Engineer: A lysine stands out at this site, a long, charged side chain in a loop near hydrophobic residues. It belongs to our target, a transcriptional regulator from Sutterellaceae: MKLAEFFELTGSPSKKALADFLGVPASNISNWIRNERPIPSRHCAKIEQFTKGAVKMEELRPDFPWDDAKRVIADRISSV

The binder is an antibody Fv, numbered sequentially along each chain, and starts as: VH: QVQLVQSGAEVKKPGASVKVSCKASGYSITLFWTGWFRQAPGQGLEWIGDIWAGNGETNYNEIFKGKATMTADTSTNTAYMELSSLRSEDTAVYYCSRPWFGGVYDYWGQGTLVTVSS VL: DIQMTQRPDSLSASVGDRVTMSCKSSQSLYHSKSGKNLLTWYQQKPGQPPKLLIYWASSLESGVPDRFSGSGSGTDFTFTISSLQPEDIATYYCQNSIGEPTTFGQGTKVEIK

Predicted starting complex, target first:
């Protein structure tokens, strides 16, 4: 789901709870939700973690080369 | 490390009131809703309501409006629930809990037994 | 309010048995934006608070043994213990979290023969 939709669910934590989890100002969460700024790729995996997978990192930044990053990680694991 | 610790058991007479405390550790009550539940002996759970101490918002189950009052003290990281005009039917264990995404309650207080008898 | 009906009210089974119970809701628990059914299963032992087992109908909470599982969608849900253990003696509750108020089933009490 989109990040905005996550916060619309009953019982969801505050936007500030996510901001604190990421170490960013709460205004950043609001700006990301309004699509005023792209979500930094460095936060996307933590957002997915915070939302227990409800919000996917690939949905947050579809322009980021996630497939290339996953392939590099997979190569590191198989060479162990 | 998330923990909710409730106040001890209470014995009350009909017509009295009781205030149950729920102290959170490992997180700030300003960042999450705190829910309150009732469980009468041998019965299932009933949702009383929830409070968001960050902005003071409350939601009450209609059957508890005028009966329950939820408050919070952010300086002590403690939520409170007060029941007024106690009746014998209010005898129950009362729980506080923290919801997560989609109304899933992943952390619970140990419960507070409130006994109302004459 | 969304009514949650559990069946059976109680059951008795032997260690190692497969145990199944149902939860029916009066309205759909499907949340279209998440693609999830907002139904939760809890275990409660005497004198203890509820313990979260299954969320979103079928997702296992961290640290919960995989003998516990949930399935179903819409209004009809099933909770299964694949091989009953002595420590599984408890009452099991389902919860609706799509509607307000959130509501619980009456519970299914599980005992060992």
């Amino acid at each position: 789901m989109k990040l905005a939709e996550f916060f619309e669910l009953t019982g969801s934590p505050s936007k500030k709870a996510l901001a604190d989890f990421l170490g960013v100002p709460a205004s950043n969460i609001s700006n990301w939700i309004r699509n005023e700024r792209p979500i930094p790729s460095r936060h996307c995996a933590k957002i997915e973690q915070f939302t227990k997978g409800a919000v996917k990192m690939e949905e947050l930044r579809p322009d980021f080369p996630w497939d290339d990053a996953k392939r590099v990680i997979a190569d590191r694991i198989s060479s162990v | 490390q998330v923990q909710l610790v409730q106040s001890g058991a209470e014995v009350k007479k009909p017509g009295a009131s009781v205030k149950v405390s729920c102290k959170a550790s490992g997180y700030s009550i300003t960042l999450f809703w705190t829910g309150w539940f009732r469980q009468a002996p041998g019965q299932g759970l009933e949702w009383i309501g929830d409070i968001w101490a960050g902005n003071g918002e409350t939601n009450y189950n209609e059957i508890f409006k005028g009966k329950a009052t939820m408050t919070a003290d952010t300086s002590t990281n403690t939520a409170y629930m007060e029941l007024s005009s106690l009746r014998s039917e209010d005898t129950a264990v009362y729980y506080c809990s923290r919801p997560w995404f989609g109304g899933v309650y992943d952390y619970w207080g140990q419960g507070t037994l409130v006994t109302v008898s004459s | 309010d969304i009514q949650m009906t559990q069946r059976p009210d109680s059951l008795s089974a032997s260690v190692g048995d497969r145990v199944t119970m149902s939860c029916k809701s009066s309205q759909s628990l499907y949340h279209s934006k998440s693609g999830k059914n907002l139904l939760t299963w809890y275990q409660q032992k005497p004198g203890q608070p509820p313990k979260l087992l299954i969320y979103w109908a079928s997702s296992l909470e961290s640290g919960v043994p995989d003998r516990f599982s949930g399935s179903g969608s819409g209004t009809d849900f099933t909770f299964t213990i694949s091989s009953l253990q002595p420590e599984d003696i408890a009452t099991y509750y389902c919860q609706n979290s799509i509607g307000e108020p959130t509501t619980f089933g009456q519970g299914t009490k599980v005992e060992i023969k």

Analyst: All structures and binding effects here are computed, not measured. I label binder residues VH or VL; unlabelled ones, like that lysine, Lys52, are the target's.

Engineer: Does the first trial, VH P99Q with VL H31W and K33N, gain affinity?

Analyst: No, predicted affinity falls, so the start remains the working design. There, VH Pro99 rests on Gly11, VL His31 meets Leu9, and VL Lys33 touches Glu5 and pairs with Glu8. Losing that charge pair may matter, but the variant has no reliable pose to interpret.

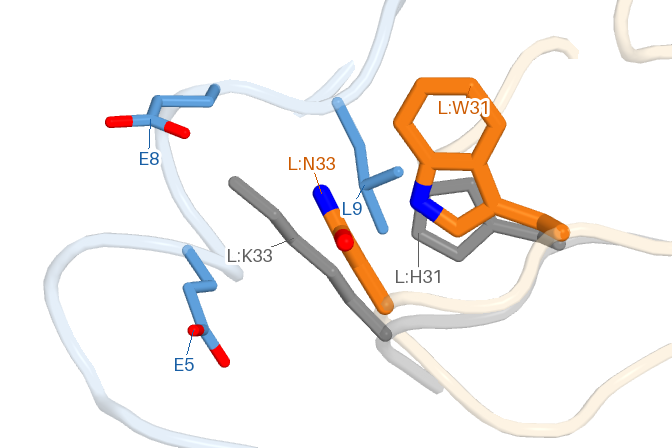
VL K33N and H31W are overlaid on the earlier pose, with old side chains gray, new ones orange, and target Glu5, Glu8 and Leu9 blue. In every panel, a dashed line is a polar contact in that particular model; only those that persist from model to model count as bonds in the text.

Engineer: Do VH L31N and W100F with VL S34L strengthen the hold?

Analyst: Yes, predicted binding is far stronger. VH Asn31 keeps leucine's backbone-to-backbone hydrogen bond with Ser14 and adds one through its side chain. VH Phe100 reaches Phe6, Pro13 and Phe50 as well as tryptophan's partners, Thr51 and Lys52, suggesting the smaller ring fits better. VL Leu34 lies against Met1 and Ala54, where serine only grazed Met1. Despite lost contacts with Glu8, Thr10 and Gly11, all three mutations carry forward.

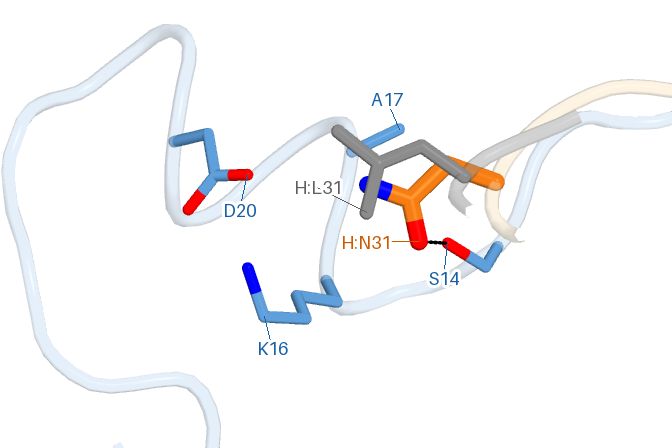
VH L31N is shown with target Ser14, Lys16, Ala17 and Asp20.

Engineer: Does a variant with VH P99L, F101L, G102Y and G103Y outperform that design?

Analyst: Yes, it is predicted to bind better. VH Leu99 settles on Gly11, which proline now only skims. VH Leu101 keeps Phe6 and Leu9 and adds Ser12. VH Tyr102 covers Leu9 and Thr10 and bonds backbone to backbone with Thr10, which glycine hardly reached. VH Tyr103 finds no lasting partner. Fuller coverage of this target loop probably helps, and all four join the working design.

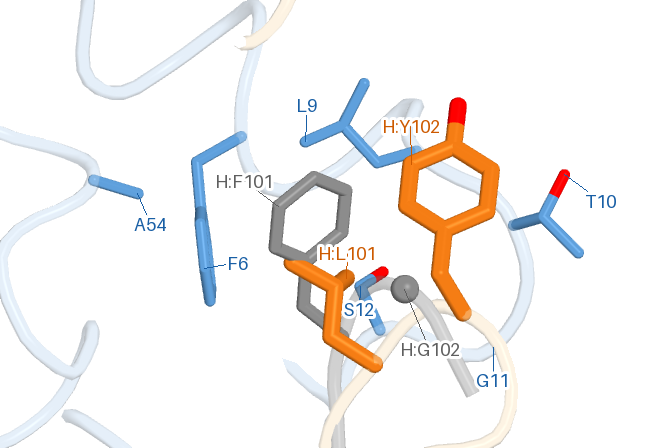
VH F101L and G102Y are shown with target Phe6, Leu9, Thr10 and Ser12.

Engineer: With VH N31L, F100W and Y103G, is the binder less sticky?

Analyst: Yes, far less by prediction, and no dependable pose emerges. In the working design, VH Asn31 hydrogen-bonds to Ser14 and Asp20, and VH Phe100 contacts Phe6, Thr51 and Lys52. Those two reversions seem likelier culprits than removing the unengaged VH Tyr103.

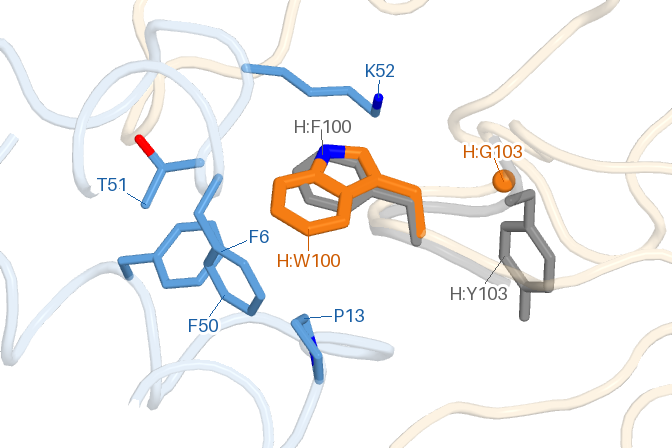
VH F100W and Y103G are shown with target Phe6, Thr51 and Lys52.

Engineer: Do VH F100I and Y102V with VL L34R and Y55W raise affinity?

Analyst: No, computed affinity drops sharply. The mutations remove rings from Phe6 and Leu9, put charge where VL Leu34 meets hydrophobic residues, and delete the VL Tyr55 hydroxyl that can bond to the Lys52 backbone. With the new pose uncertain, the cause stays open.

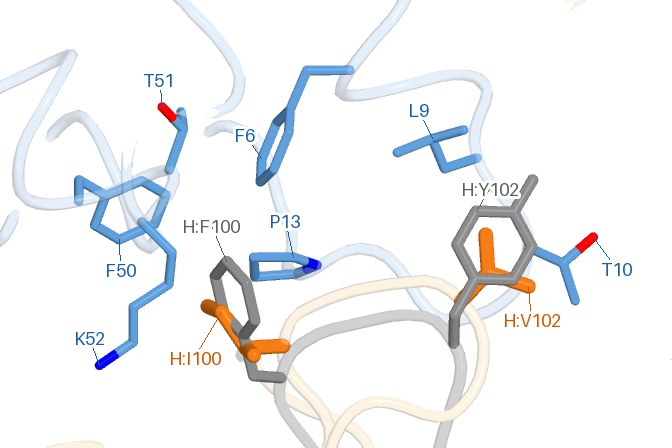
VH F100I and Y102V are shown with target Phe6, Leu9, Thr10 and Lys52.

Engineer: Do VH N31H, W33L and L99T tighten binding?

Analyst: No, modelled binding is much weaker. VH His31 keeps the backbone bond but loses asparagine's side-chain bonds to Ser14 and Asp20. VH Leu33 still meets Gly11, while VH Thr99 scarcely does. Because glycine has no side chain, covering it may take nonpolar bulk from the binder.

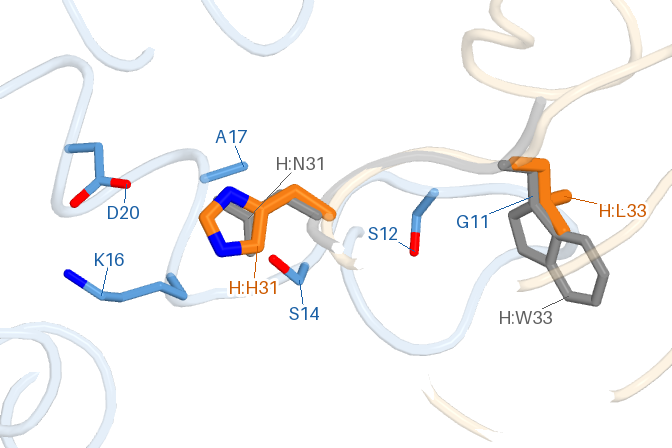
VH N31H and W33L are shown with target Gly11, Ser14 and Asp20.

Engineer: Does VH L99V with VL L34V, Y55M and E61W beat the working design?

Analyst: No, it is predicted to underperform. VH Val99 retains Gly11, but the shorter VL Val34 only brushes Met1 and Leu9. VL Met55 and VL Trp61 touch Lys52 without the former hydrogen bond and salt bridge, and VH Asp106 loses its bridge too. Nonpolar contact appears a poor substitute for pairing that charge.

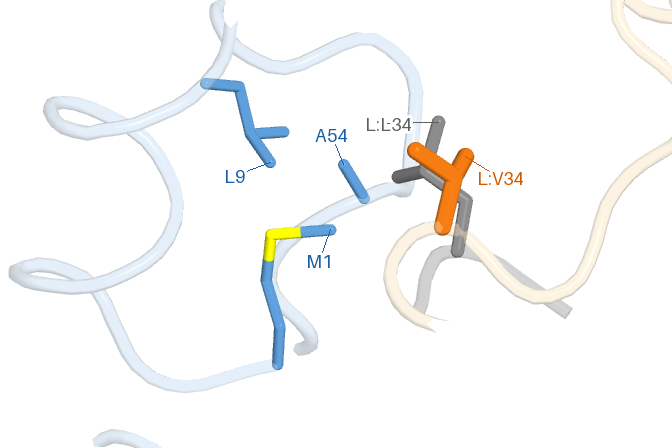
VL L34V is shown with target Met1, Leu9 and Ala54.

Engineer: Do VH N31Y and F100E with VL K33Y make it less sticky?

Analyst: Yes, much less in the prediction, with no trustworthy pose. VL Lys33 was hardly engaged, so I suspect the charge replacing VH Phe100 beside Phe6, or the bulky ring replacing the hydrogen-bonding VH Asn31.

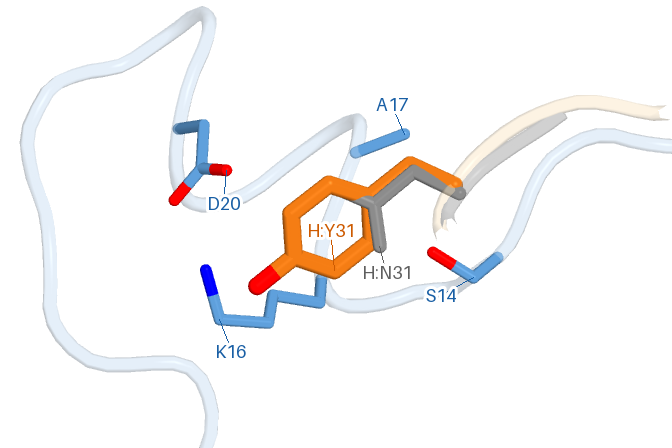
VH N31Y is overlaid on the earlier pose beside target Ser14, Lys16, Ala17 and Asp20.

Engineer: Is there an affinity gain from VH L99H and F100M with VL L34Q?

Analyst: No, a large predicted loss. VH Met100 trades Phe6 for Pro13, VH His99 nearly leaves Gly11, and VL Gln34 only skims Met1 and Leu9. Both polar replacements give up leucine's close packing, which plausibly contributes.

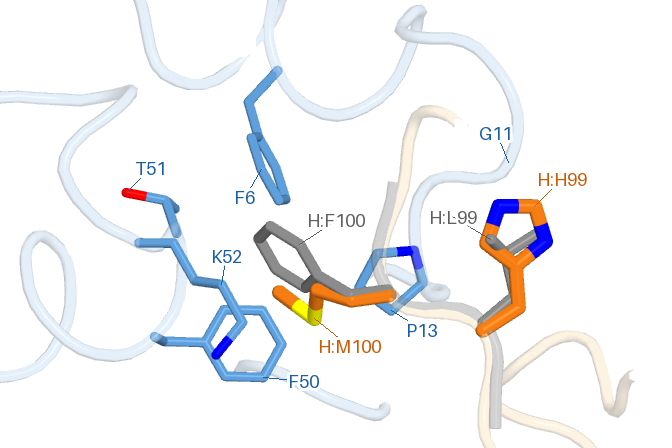
VH F100M and L99H are shown with target Phe6, Gly11 and Pro13.

Engineer: Do VH N31V and F32Y with VL L34F and Y55E strengthen the grip?

Analyst: No, predicted binding stays roughly level, so none is kept. VH Val31 and VL Glu55 lose their predecessors' side-chain hydrogen bonds. VH Tyr32 keeps Pro13 and Ala17, while VL Phe34 adds Ala54 to Met1 and Leu9. Either those bonds are dispensable, or extra packing and an acid near Lys52 compensate.

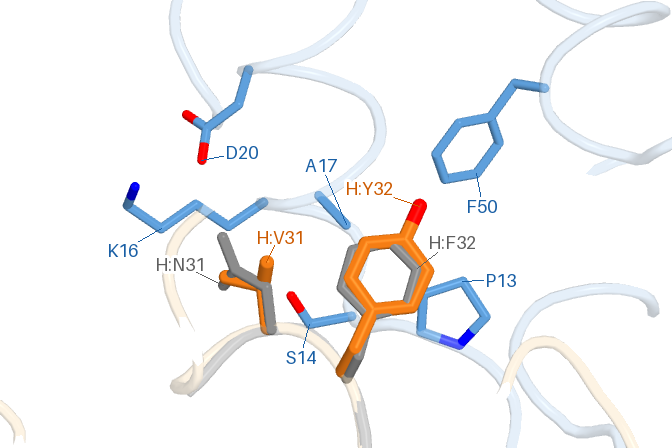
VH N31V and F32Y are shown with target Pro13, Ser14, Ala17 and Asp20.

Engineer: Do VH N31D and F100L with VL E61D outperform the working design?

Analyst: No, they are predicted to fall far short. VH Asp31 gains a salt bridge to Lys16 but sits near the like-charged Asp20. VH Leu100 loses Phe6 and Thr51. The shorter VL Asp61 hardly reaches Lys52, which also loses its bridge to VH Asp106.

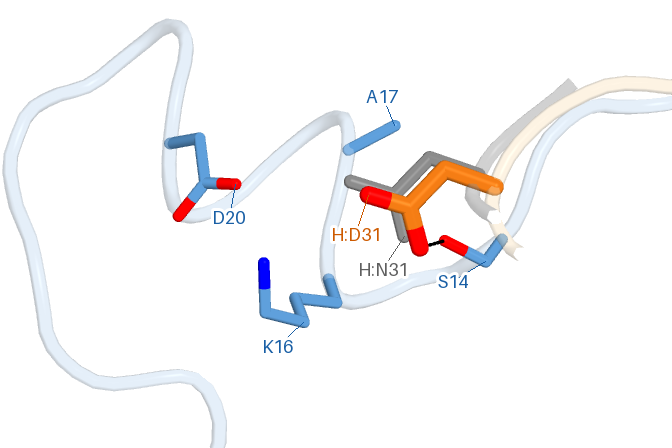
VH N31D is shown with target Ser14, Lys16 and Asp20.

Engineer: Is the binder less sticky with VH F100Y, L101Y and D106V?

Analyst: Yes, far less, as modelled. VH Tyr100 and VH Tyr101 gain hydrogen bonds to the backbones of Phe50 and Thr51, respectively. However, VH Tyr100 leaves Phe6, VH Val106 cannot pair with Lys52, and VL Tyr55 loses its bond there. The new bonds apparently cannot repay those losses.

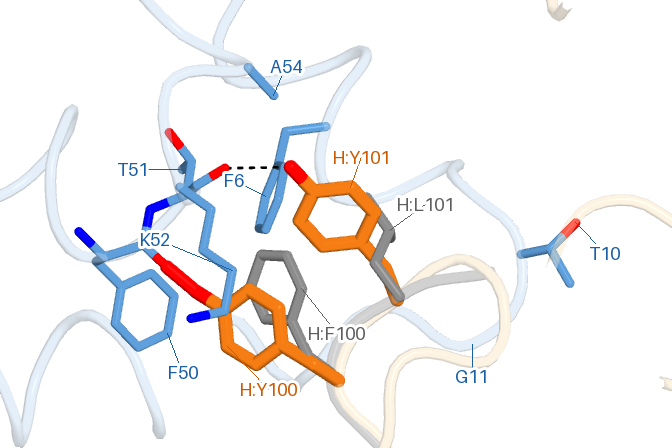
VH L101Y and F100Y are shown with target Phe6, Phe50, Thr51 and Lys52.

Engineer: Do VH N31R and L101I with VL L34N improve affinity?

Analyst: No, expected affinity declines. VH Arg31 mirrors aspartate's conflict, pairing with Asp20 while approaching the positive Lys16. VH Ile101 keeps leucine's partners, but VL Asn34 lets go of Met1 and Leu9. Repulsion or lost packing could explain it.

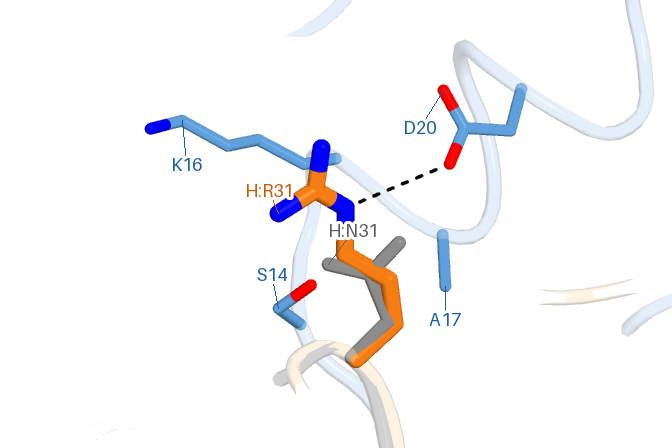
VH N31R is shown with target Ser14, Lys16 and Asp20.

Engineer: Do VH N31L, W33R, F100M and Y102S strengthen binding?

Analyst: No, computed binding weakens greatly. VH Leu31 touches Asp20 without bonding to it, VH Arg33 barely reaches Gly11, and VH Met100 retains only Lys52. VH Ser102 hydrogen-bonds to Thr10 but lacks tyrosine's packing. The damage is probably spread across positions.

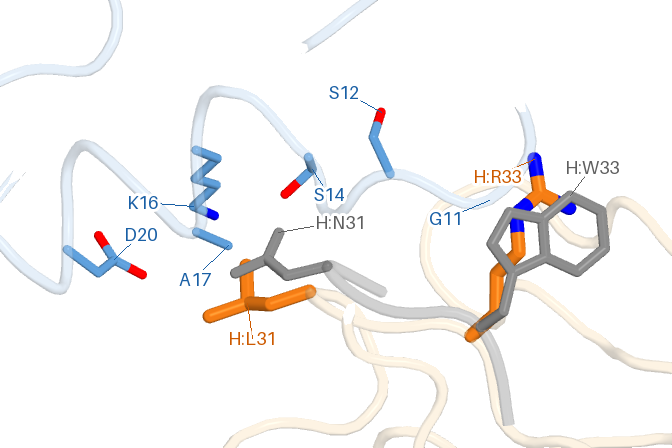
VH N31L and W33R are shown with target Gly11, Ser14 and Asp20.

Engineer: Do VH L101N and D106N with VL Y55R outdo the working design?

Analyst: No, predicted binding is far worse, and the pose is unresolved. Chemistry suggests why: an amide replaces leucine against Phe6 and Leu9, while Lys52 loses an acidic partner and could face a positive arginine.

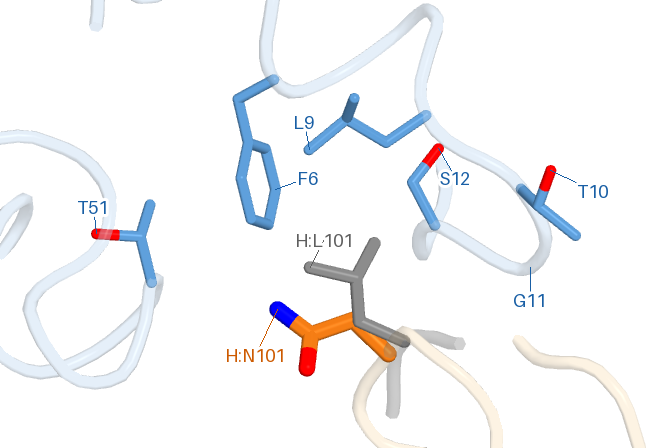
VH L101N is overlaid on the earlier pose beside target Phe6, Leu9 and Ser12.

Engineer: With VH W52N, V104M and D106E, does it become less sticky?

Analyst: No, it is predicted to be stickier. VH Met104 reaches Lys52, where valine had no stable contact, and VH Glu106 preserves the salt bridge. VH Asn52 gives up tryptophan's contact with Ser14, and VL Tyr55 loses its hydrogen bond, but VH Phe100 regains Pro13 and VL Lys33 pairs with Glu5. No mutation can be credited alone, and all three are kept.

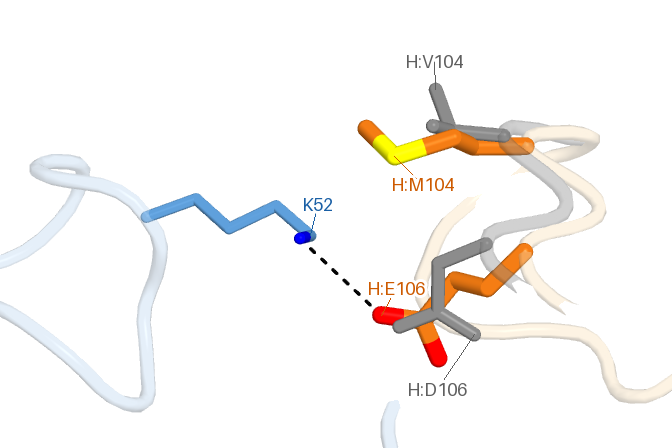
VH D106E and V104M are shown with target Lys52.

Engineer: Do VH S28T and E57K with VL K36Q add affinity?

Analyst: No, predicted affinity is about unchanged. None of these positions steadily contacts the target before or after, which may explain why even a charge reversal is tolerated. The working design stands.

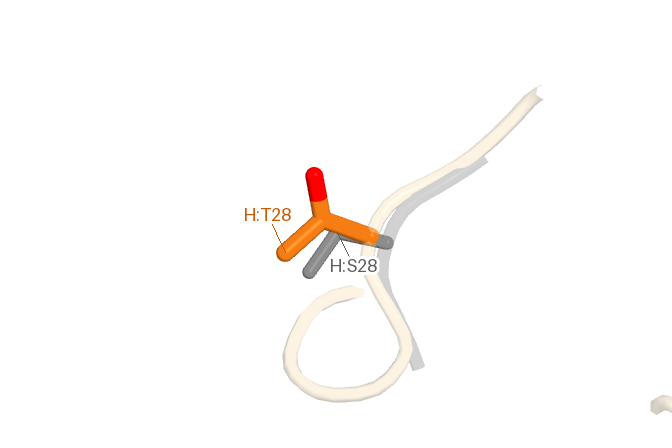
VH S28T is shown with no target residue close enough to draw.

Engineer: Which design is best overall?

Analyst: The one carrying VH L31N, W52N, P99L, W100F, F101L, G102Y, G103Y, V104M and D106E with VL S34L. It has a confidently modelled interface and is predicted to bind far better than the start: VH: QVQLVQSGAEVKKPGASVKVSCKASGYSITNFWTGWFRQAPGQGLEWIGDINAGNGETNYNEIFKGKATMTADTSTNTAYMELSSLRSEDTAVYYCSRLFLYYMYEYWGQGTLVTVSS VL: DIQMTQRPDSLSASVGDRVTMSCKSSQSLYHSKLGKNLLTWYQQKPGQPPKLLIYWASSLESGVPDRFSGSGSGTDFTFTISSLQPEDIATYYCQNSIGEPTTFGQGTKVEIK

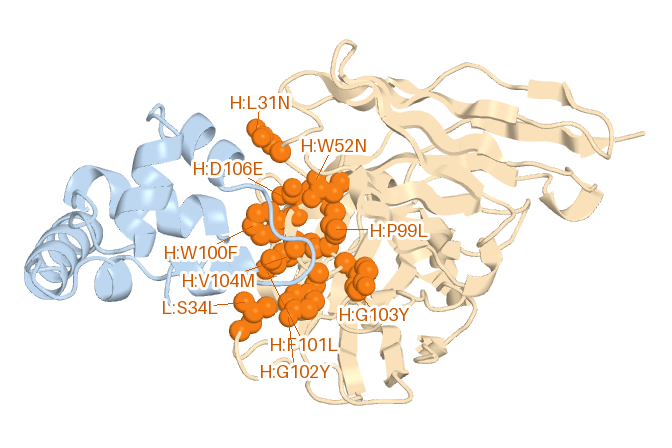
The final complex shows the target in pale blue and the binder in pale orange, with mutated side chains as orange spheres.

Engineer: What does this target want from a binder?

Analyst: Mutations always come in groups here, so individual preferences are inferences. The predictions favor a hydrophobic VH stretch of Leu99, Phe100, Leu101 and Tyr102 over the target's Phe6, Thr51 and loop from Leu9 to Pro13, flanked by VH Phe32 and VH Trp33. Every trial replacing VH Phe100 fares far worse.

They also favor acids at VH 106 and VL 61 that reach Lys52, with VH Met104 alongside, and leucine or perhaps phenylalanine at VL 34 against Met1 and Leu9. VH 31 suits a compact, neutral residue such as asparagine, since either charge meets its like in Lys16 or Asp20. They discourage polar replacements at VH 99 and VL 34, stripping Lys52 of its acidic partners, and trading hydrophobic packing for extra hydrogen bonds.